# Designing a minibinder against a bacterial DUF427 domain

This site asks a binder to combine several kinds of chemistry in a small space. An exposed strand offers backbone hydrogen bonds and borders a hydrophobic patch, while arginines, histidines and acidic residues surround both.

The target is a bacterial DUF427 domain-containing protein: MPQSPTAQVSIRHYHGTVTVRFIDAVLASTSHALSVRDDSTREEQVFIPFGDIYFEFLERSVSAEACPVKGEATLWTVRAMGRSVPDTMRSYGQNEASGPLREYGLFDPRKVSVELTPADAPAT

The starting minibinder has 91 residues: SLNEAKNVFKANGYKLLYEDKDGRMASFKSPKGKYVTVRDDIDEDGDEVWSLVIVTKKEFLKYGKDILNAPLMILEAFDKEDLEKIVKEFA

Modelled complex:
């Protein structure tokens, strides 16, 4: 019996608002994010459509990273508030493996603030 | 149900290619030449969903009946609104 890892990623619409900030700069704000779950690790990540990202704060890097399921990632540097933070966002849109994640970005929550507000959450 | 999903695909110009005998899974070709396989499914919380893959002809032919178990991105739609967004984006 061949041993092959199952490398599926499950994608569903995120029902809520996602806001990404670096210090005082709002880098992205969307109600049209995708929640992406890697079936092997059970990690969930929130992807933001390019149309809701403020690319004025982003500079495309030459760095790339490959994923068998999500495809090849392009890395982006955040430039805001007089700072430059490399490898802060990833995007997937270079091949057919990227399909549904084409033109979506994933921000690194260790480098920027990513706030999720579910659709039915009470106000803070 | 799969019938509700089929109606959404038909309304958006997709053509039915295959449907299993149990009516639980079907494959379609989009107007733009994409291939979609959809089935009735249950998510991790026990809620009914439609599970879909949207692929090229090459991938469709490569995986055949196993395509929903292949190392691909699986889209989940919880209701007609979710399904319509997916279908229209990739139509």
């Amino acid at each position: 019996m061949p041993q092959s890892p199952t490398a599926q990623v499950s994608i569903r619409h995120y029902h809520g608002t996602v806001t990404v900030r670096f210090i005082d700069a709002v880098l992205a704000s969307t109600s049209h994010a995708l929640s992406v779950r890697d079936d092997s690790t059970r990690e969930e990540q929130v992807f933001i459509p390019f149309g809701d990202i403020y690319f004025e704060f982003l500079e495309r890097s030459v760095s790339a990273e490959a994923c068998p399921v999500k495809g090849e990632a392009t890395l982006w540097t955040v430039r805001a508030m007089g700072r430059s933070v490399p490898d802060t966002m990833r995007s997937y849109g270079q091949n057919e493996a990227s399909g549904p994640l084409r033109e979506y970005g994933l921000f690194d929550p260790r480098k920027v603030s990513v706030e999720l507000t579910p659709a039915d959450a009470p106000a803070t | 149900s799969l019938n509700e999903a089929k109606n959404v695909f038909k309304a958006n110009g997709y053509k039915l290619l295959y449907e299993d005998k149990d009516g639980r899974m079907a494959s379609f070709k989009s107007p733009k030449g994409k291939y979609v396989t959809v089935r009735d499914d249950i998510d991790e919380d026990g809620d009914e969903v439609w599970s879909l893959v949207i692929v090229t002809k090459k991938e469709f032919l490569k995986y055949g009946k196993d395509i929903l178990n292949a190392p691909l991105m699986i889209l989940e739609a919880f209701d007609k609104e979710d399904l319509e967004k997916i279908v229209k984006e990739f139509a």

All structures are models, and every binding outcome is a computed prediction rather than a measurement. Each design is made from, and compared with, the best design so far. Replacements always refer to the binder.

## Asp43Tyr/Glu44Trp/Leu75Asp

Asp43 and Glu44 form salt bridges with target Arg12 and Arg37 respectively, while Leu75 rests against target Ile11 and Pro100. This design is predicted to bind far worse and has no reliable placement. Removing both bridging acids while pushing a charge into a hydrophobic patch probably explains the loss.

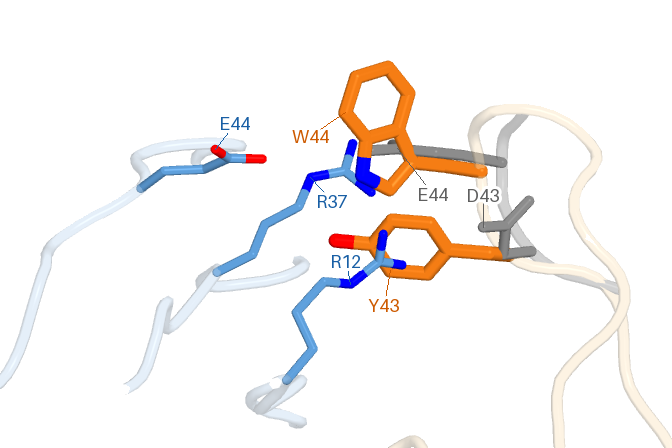
Glu44Trp and Asp43Tyr are overlaid on the earlier pose near target Arg12, Arg37 and Glu44, with old side chains gray, new ones orange and target residues blue. In every panel, a dashed line is a polar contact in that particular model; the text follows the consensus of the predictions, so the two can differ.

## Pro71Tyr/Leu72Val/Met73Thr

Pro71 contacts target Ala7, Leu72 grazes the surface nearby, and Met73 lies against target Val9, Ile11, Ser98, Pro100 and Leu101. Predicted binding is worse, with an uncertain pose. Short, polar threonine may cover that patch poorly, though its effect is not isolated.

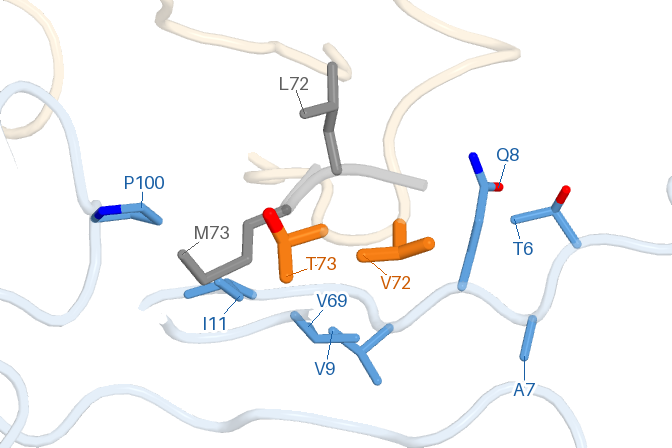
Met73Thr and Leu72Val are shown near target Gln8, Val9, Ile11, Val69 and Pro100.

## Glu76Asn/Phe78Tyr/Ile86Asp

Glu76 pairs its backbone with target Ile11 and its charge with target Arg12, which Phe78 also contacts. Ile86 only brushes target His13. The combination is predicted to be advantageous and is carried forward.

Asn76 keeps the backbone pairing, Tyr78 touches Arg12 only lightly, and both binder salt bridges to that arginine disappear. Asp86 now hydrogen-bonds to His13, and binder Asp82 to target His15. Better polar partners for the histidines may outweigh the losses.

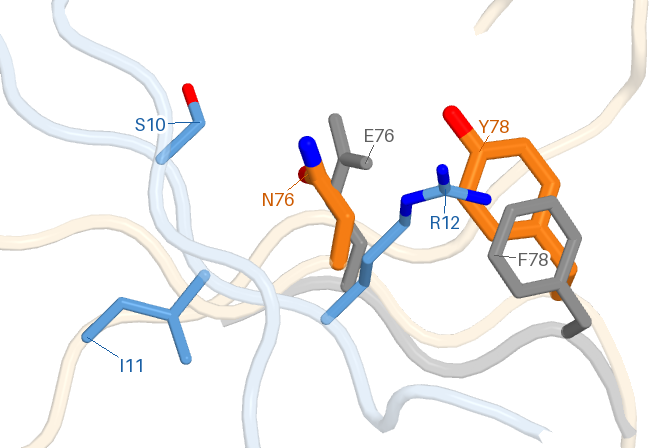
Glu76Asn and Phe78Tyr appear beside target Ser10, Ile11 and Arg12.

## Leu72Phe/Asp82Lys

Leu72 skims target Gln8, Val9 and Val69, while Asp82 sits against target His13 and hydrogen-bonds to His15. The pair is predicted to be severely damaging, and no dependable pose emerges. Lysine cannot accept a hydrogen bond as aspartate does, a plausible cost beside histidines.

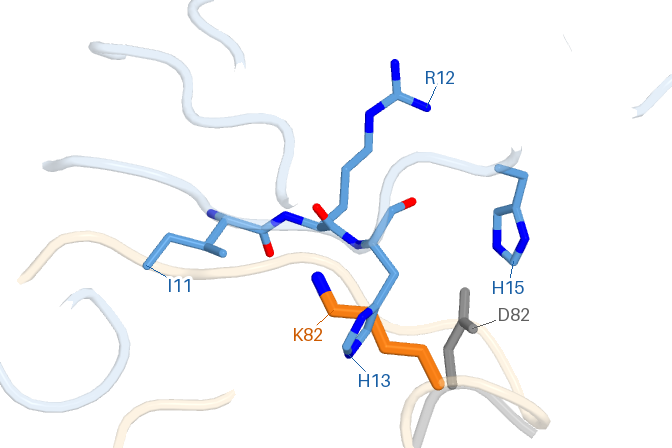
Asp82Lys is overlaid on the earlier pose near target Arg12, His13 and His15.

## Glu44Gln/Ile74Val/Asp82Ser

Glu44 lightly touches target Arg42. Ile74 contacts target Gln8 and pairs with the backbone of Val9 and Ile11, and Asp82 engages the target histidines. The design is predicted to bind worse.

Gln44 gains a hydrogen bond to Arg42 and Val74 preserves the pairing, but Ser82 hardly reaches either histidine. That lost grip is a likely contributor.

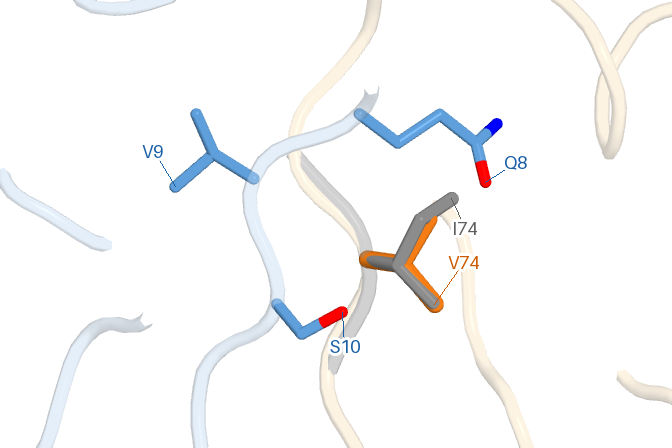
Ile74Val is shown against target Gln8, Val9 and Ser10.

## Met73Phe/Ile74Tyr

Met73 covers the target's hydrophobic patch, while Ile74 pairs with the target strand and leans on its Gln8. This design is predicted to bind better and becomes the best design so far.

Phe73 keeps methionine's contacts and adds target Lys70. Tyr74 retains the pairing, spreads over target Val9 and Ser10, and hydrogen-bonds to target Asp39. The rings probably help by covering more surface on both sides of the strand, though their contributions cannot be separated.

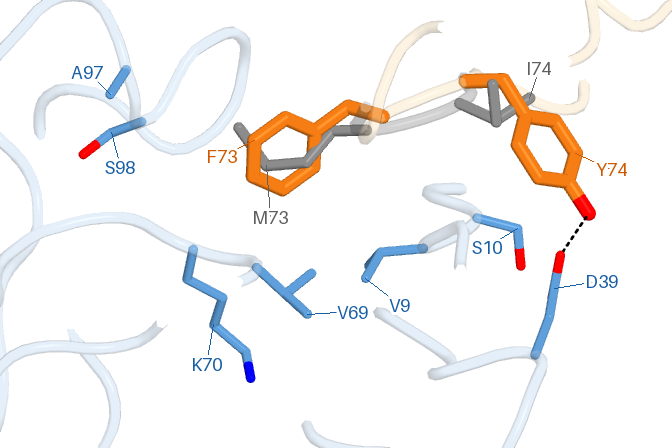
Met73Phe and Ile74Tyr are shown with target Val9, Ser10, Asp39, Val69 and Lys70.

## Glu44Gln/Phe73Leu/Tyr74Asn

Glu44 now forms salt bridges with target Arg37 and Arg42, Phe73 covers the patch, and Tyr74 links the target strand to target Asp39. The replacements are predicted to be damaging.

The binder shifts. Leu73 loses target Lys70 and Ser98, Asn74 loses its backbone pairing, and the binder loop lets go of target Gln8. Gln44 hydrogen-bonds to target Ser10 and Asp39, and salt bridges form elsewhere, but these apparently cannot compensate for the disrupted strand.

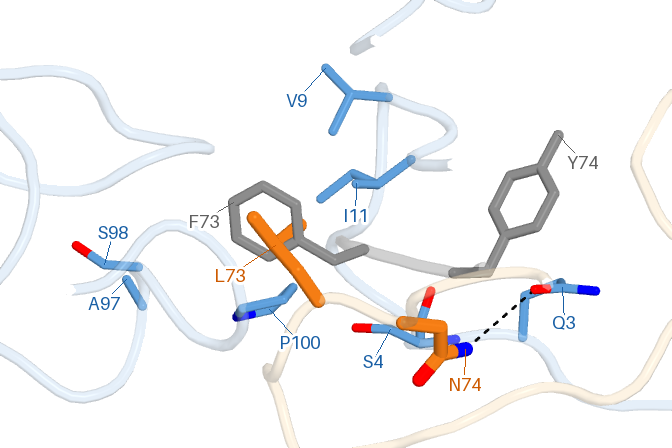
Phe73Leu and Tyr74Asn appear near target Val9, Ile11, Ser98 and Pro100.

## Asn76Glu/Lys85Glu

Asn76 pairs with the backbone of target Ile11, and Lys85 lies against target His13. Binding is predicted to be worse.

Glu76 restores its salt bridge to target Arg12, and Glu85 still contacts His13, but binder Leu72 loses a backbone hydrogen bond with target Val9. The strand may sit less well, or Glu85 may repel the binder's neighboring acids.

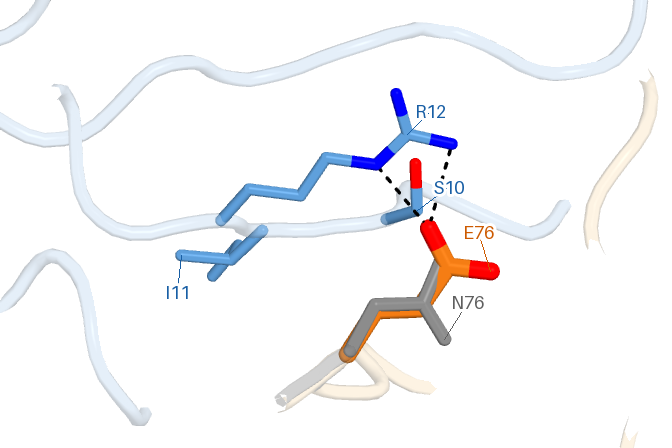
Asn76Glu is shown beside target Ser10, Ile11 and Arg12.

## Asp82His/Phe90His

Asp82 engages target His13 and His15, while Phe90 rests on target Leu34 and Pro100. The prediction is for far worse binding, without a trustworthy pose. Histidine removes the acid at 82 and makes a nonpolar contact more polar at 90, and either could be costly.

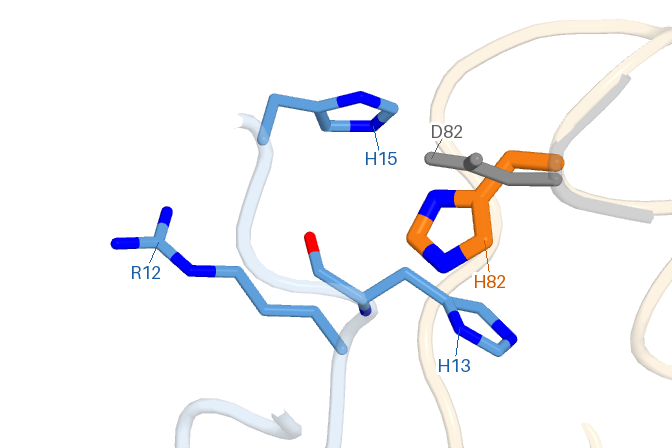
Asp82His is overlaid on the earlier pose near target Arg12, His13 and His15.

## Lys65Pro/Leu72Arg/Asp86Val

Lys65 has no lasting target contact. Leu72 touches target Val69 and pairs with the backbone of Val9, and Asp86 hydrogen-bonds to target His13. This set is predicted to be strongly damaging, leaving the pose unresolved. Valine cannot keep the histidine bond, and proline may distort the binder loop.

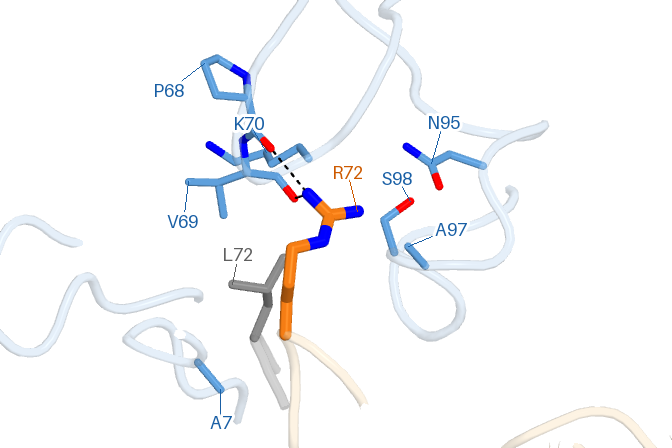
Leu72Arg appears near target Ala7, Pro68, Val69 and Lys70.

## Ile42Thr/Asn69Ser/Pro71Phe

Ile42 makes no steady contact with the target, whereas Asn69 and Pro71 hydrogen-bond through their backbones to target Gln8. The design is predicted to bind much worse and cannot be placed reliably. The contacts do not explain why, though a change in the binder's own fold is possible.

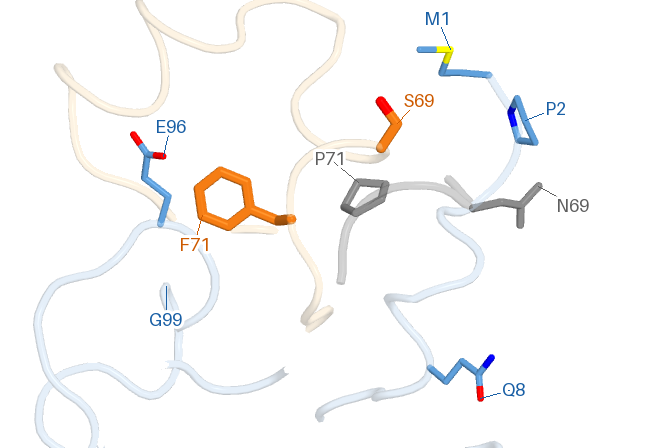
Pro71Phe and Asn69Ser are shown with target Gln8, Glu96 and Gly99.

## Pro71Tyr/Leu72Arg

Pro71 holds target Gln8 through its backbone, and Leu72 contacts target Val9 and Val69. The pair is predicted to bind better and is carried forward.

Both positions keep those interactions, although binder Asn69 loses its bond to Gln8. Arg72 adds a salt bridge to target Glu96, the likeliest gain, since its long side chain can cover Val69 and still reach the acid. Each replacement appeared earlier in a design predicted to be worse, so the accompanying changes evidently matter.

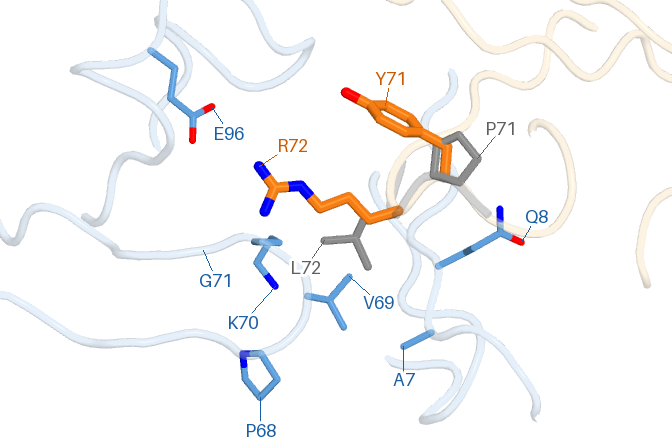
Leu72Arg and Pro71Tyr are shown near target Gln8, Val69 and Glu96.

## Glu44Asp/Phe73His/Tyr74Asn

Glu44 forms a salt bridge with target Arg37, Phe73 occupies the hydrophobic patch, and Tyr74 spans the target strand to target Asp39. Predicted binding is far worse, with no credible pose. Making both central residues smaller and more polar probably sacrifices much of the buried surface.

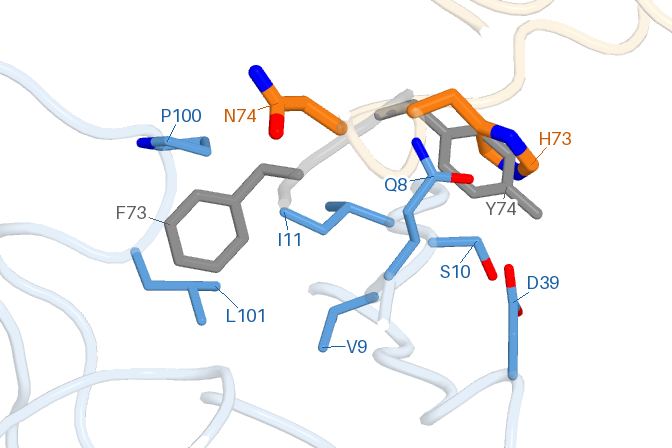
Phe73His and Tyr74Asn are overlaid on the earlier pose near target Val9, Ile11, Asp39 and Pro100.

## Glu44Ile/Asn76Tyr/Glu89Ile

Glu44 pairs with target Arg37, Asn76 bonds to the backbone of target Ile11, and Glu89 grazes target His13 and Tyr104. These replacements are predicted to be very damaging, and the placement is uncertain. Isoleucine forfeits the salt bridge, and tyrosine may crowd the end of the paired strand.

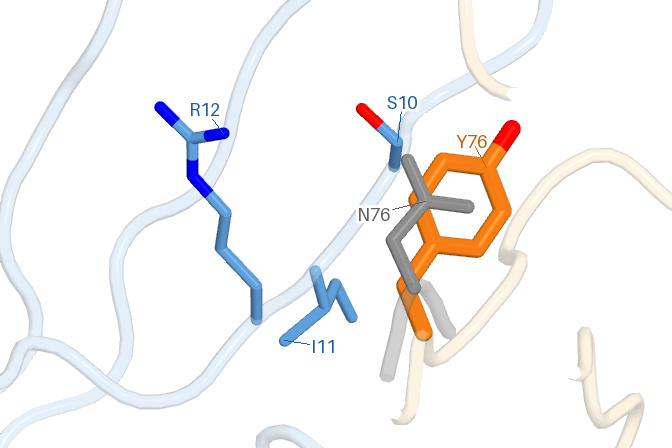
Asn76Tyr appears beside target Ser10, Ile11 and Arg12.

## Ala70Gln/Tyr74Leu/Leu75Lys

Ala70 brushes target Thr6 and Gln8, Tyr74 hydrogen-bonds to target Asp39, and Leu75 contacts target Ile11. The design is predicted to bind far worse and lacks a reliable pose. Leucine cannot bond to Asp39, and lysine, like aspartate earlier, probably suits the nonpolar surroundings of position 75 poorly.

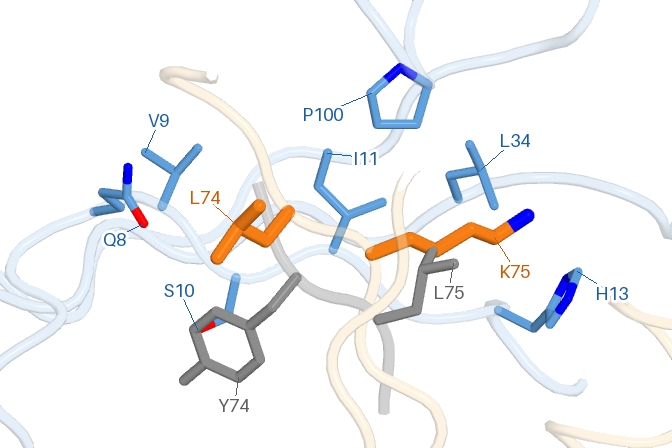
Tyr74Leu and Leu75Lys are shown with target Val9, Ile11, Leu34 and Pro100.

## Leu68Pro/Lys85Met/Phe90Leu

Leu68 makes a backbone hydrogen bond to target Gln8, Lys85 lies on target His13, and Phe90 covers target Leu34 and Pro100. The predicted damage is large.

Met85 keeps its contact, but Pro68 and Leu90 no longer touch the target consistently, and binder Tyr74 loses its bond to target Asp39. Releasing both flanks may loosen the center.

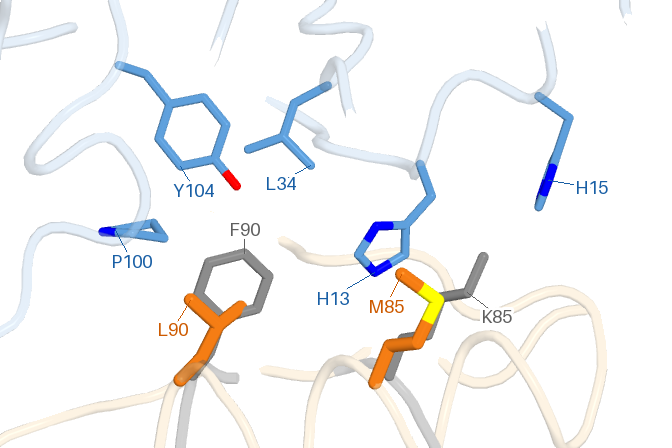
Phe90Leu and Lys85Met appear near target His13, Leu34 and Pro100.

## The resulting design

The best design overall carries Pro71Tyr/Leu72Arg/Met73Phe/Ile74Tyr/Glu76Asn/Phe78Tyr/Ile86Asp. It is predicted to bind far better than the starting design, and its interface is modeled with confidence.

Its sequence is: SLNEAKNVFKANGYKLLYEDKDGRMASFKSPKGKYVTVRDDIDEDGDEVWSLVIVTKKEFLKYGKDILNAYRFYLNAYDKEDLEKDVKEFA

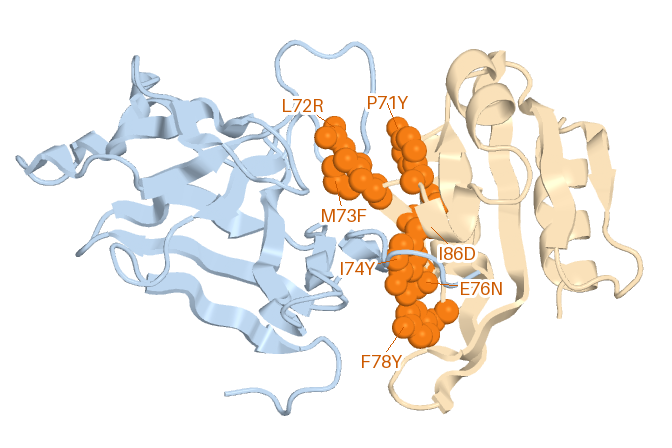
The final complex shows the target in pale blue, the binder in pale orange and side chains that differ from the start as orange spheres.

## What this target wants

The predictions favor a binder whose residues 72 to 76 pair with the target backbone at Val9 and Ile11, preceded by a loop that holds target Gln8. They favor phenylalanine at 73 over the target's Val9, Ile11, Pro100 and Leu101 patch, supported by leucine at 75 and phenylalanine at 90.

Around this core, the favored polar partners are Tyr74 for target Asp39, Arg72 for target Glu96, Glu44 for target Arg37, and Asp82 and Asp86 for target His15 and His13. Asn76 suffices without a salt bridge to target Arg12.

The models argue against small or polar residues at 73, charge at 75, loss of the ring at 74 or 90, removal of the acids facing the histidines, and new prolines at 65 or 68. Because every design changes several residues together, these preferences are inferred from combinations.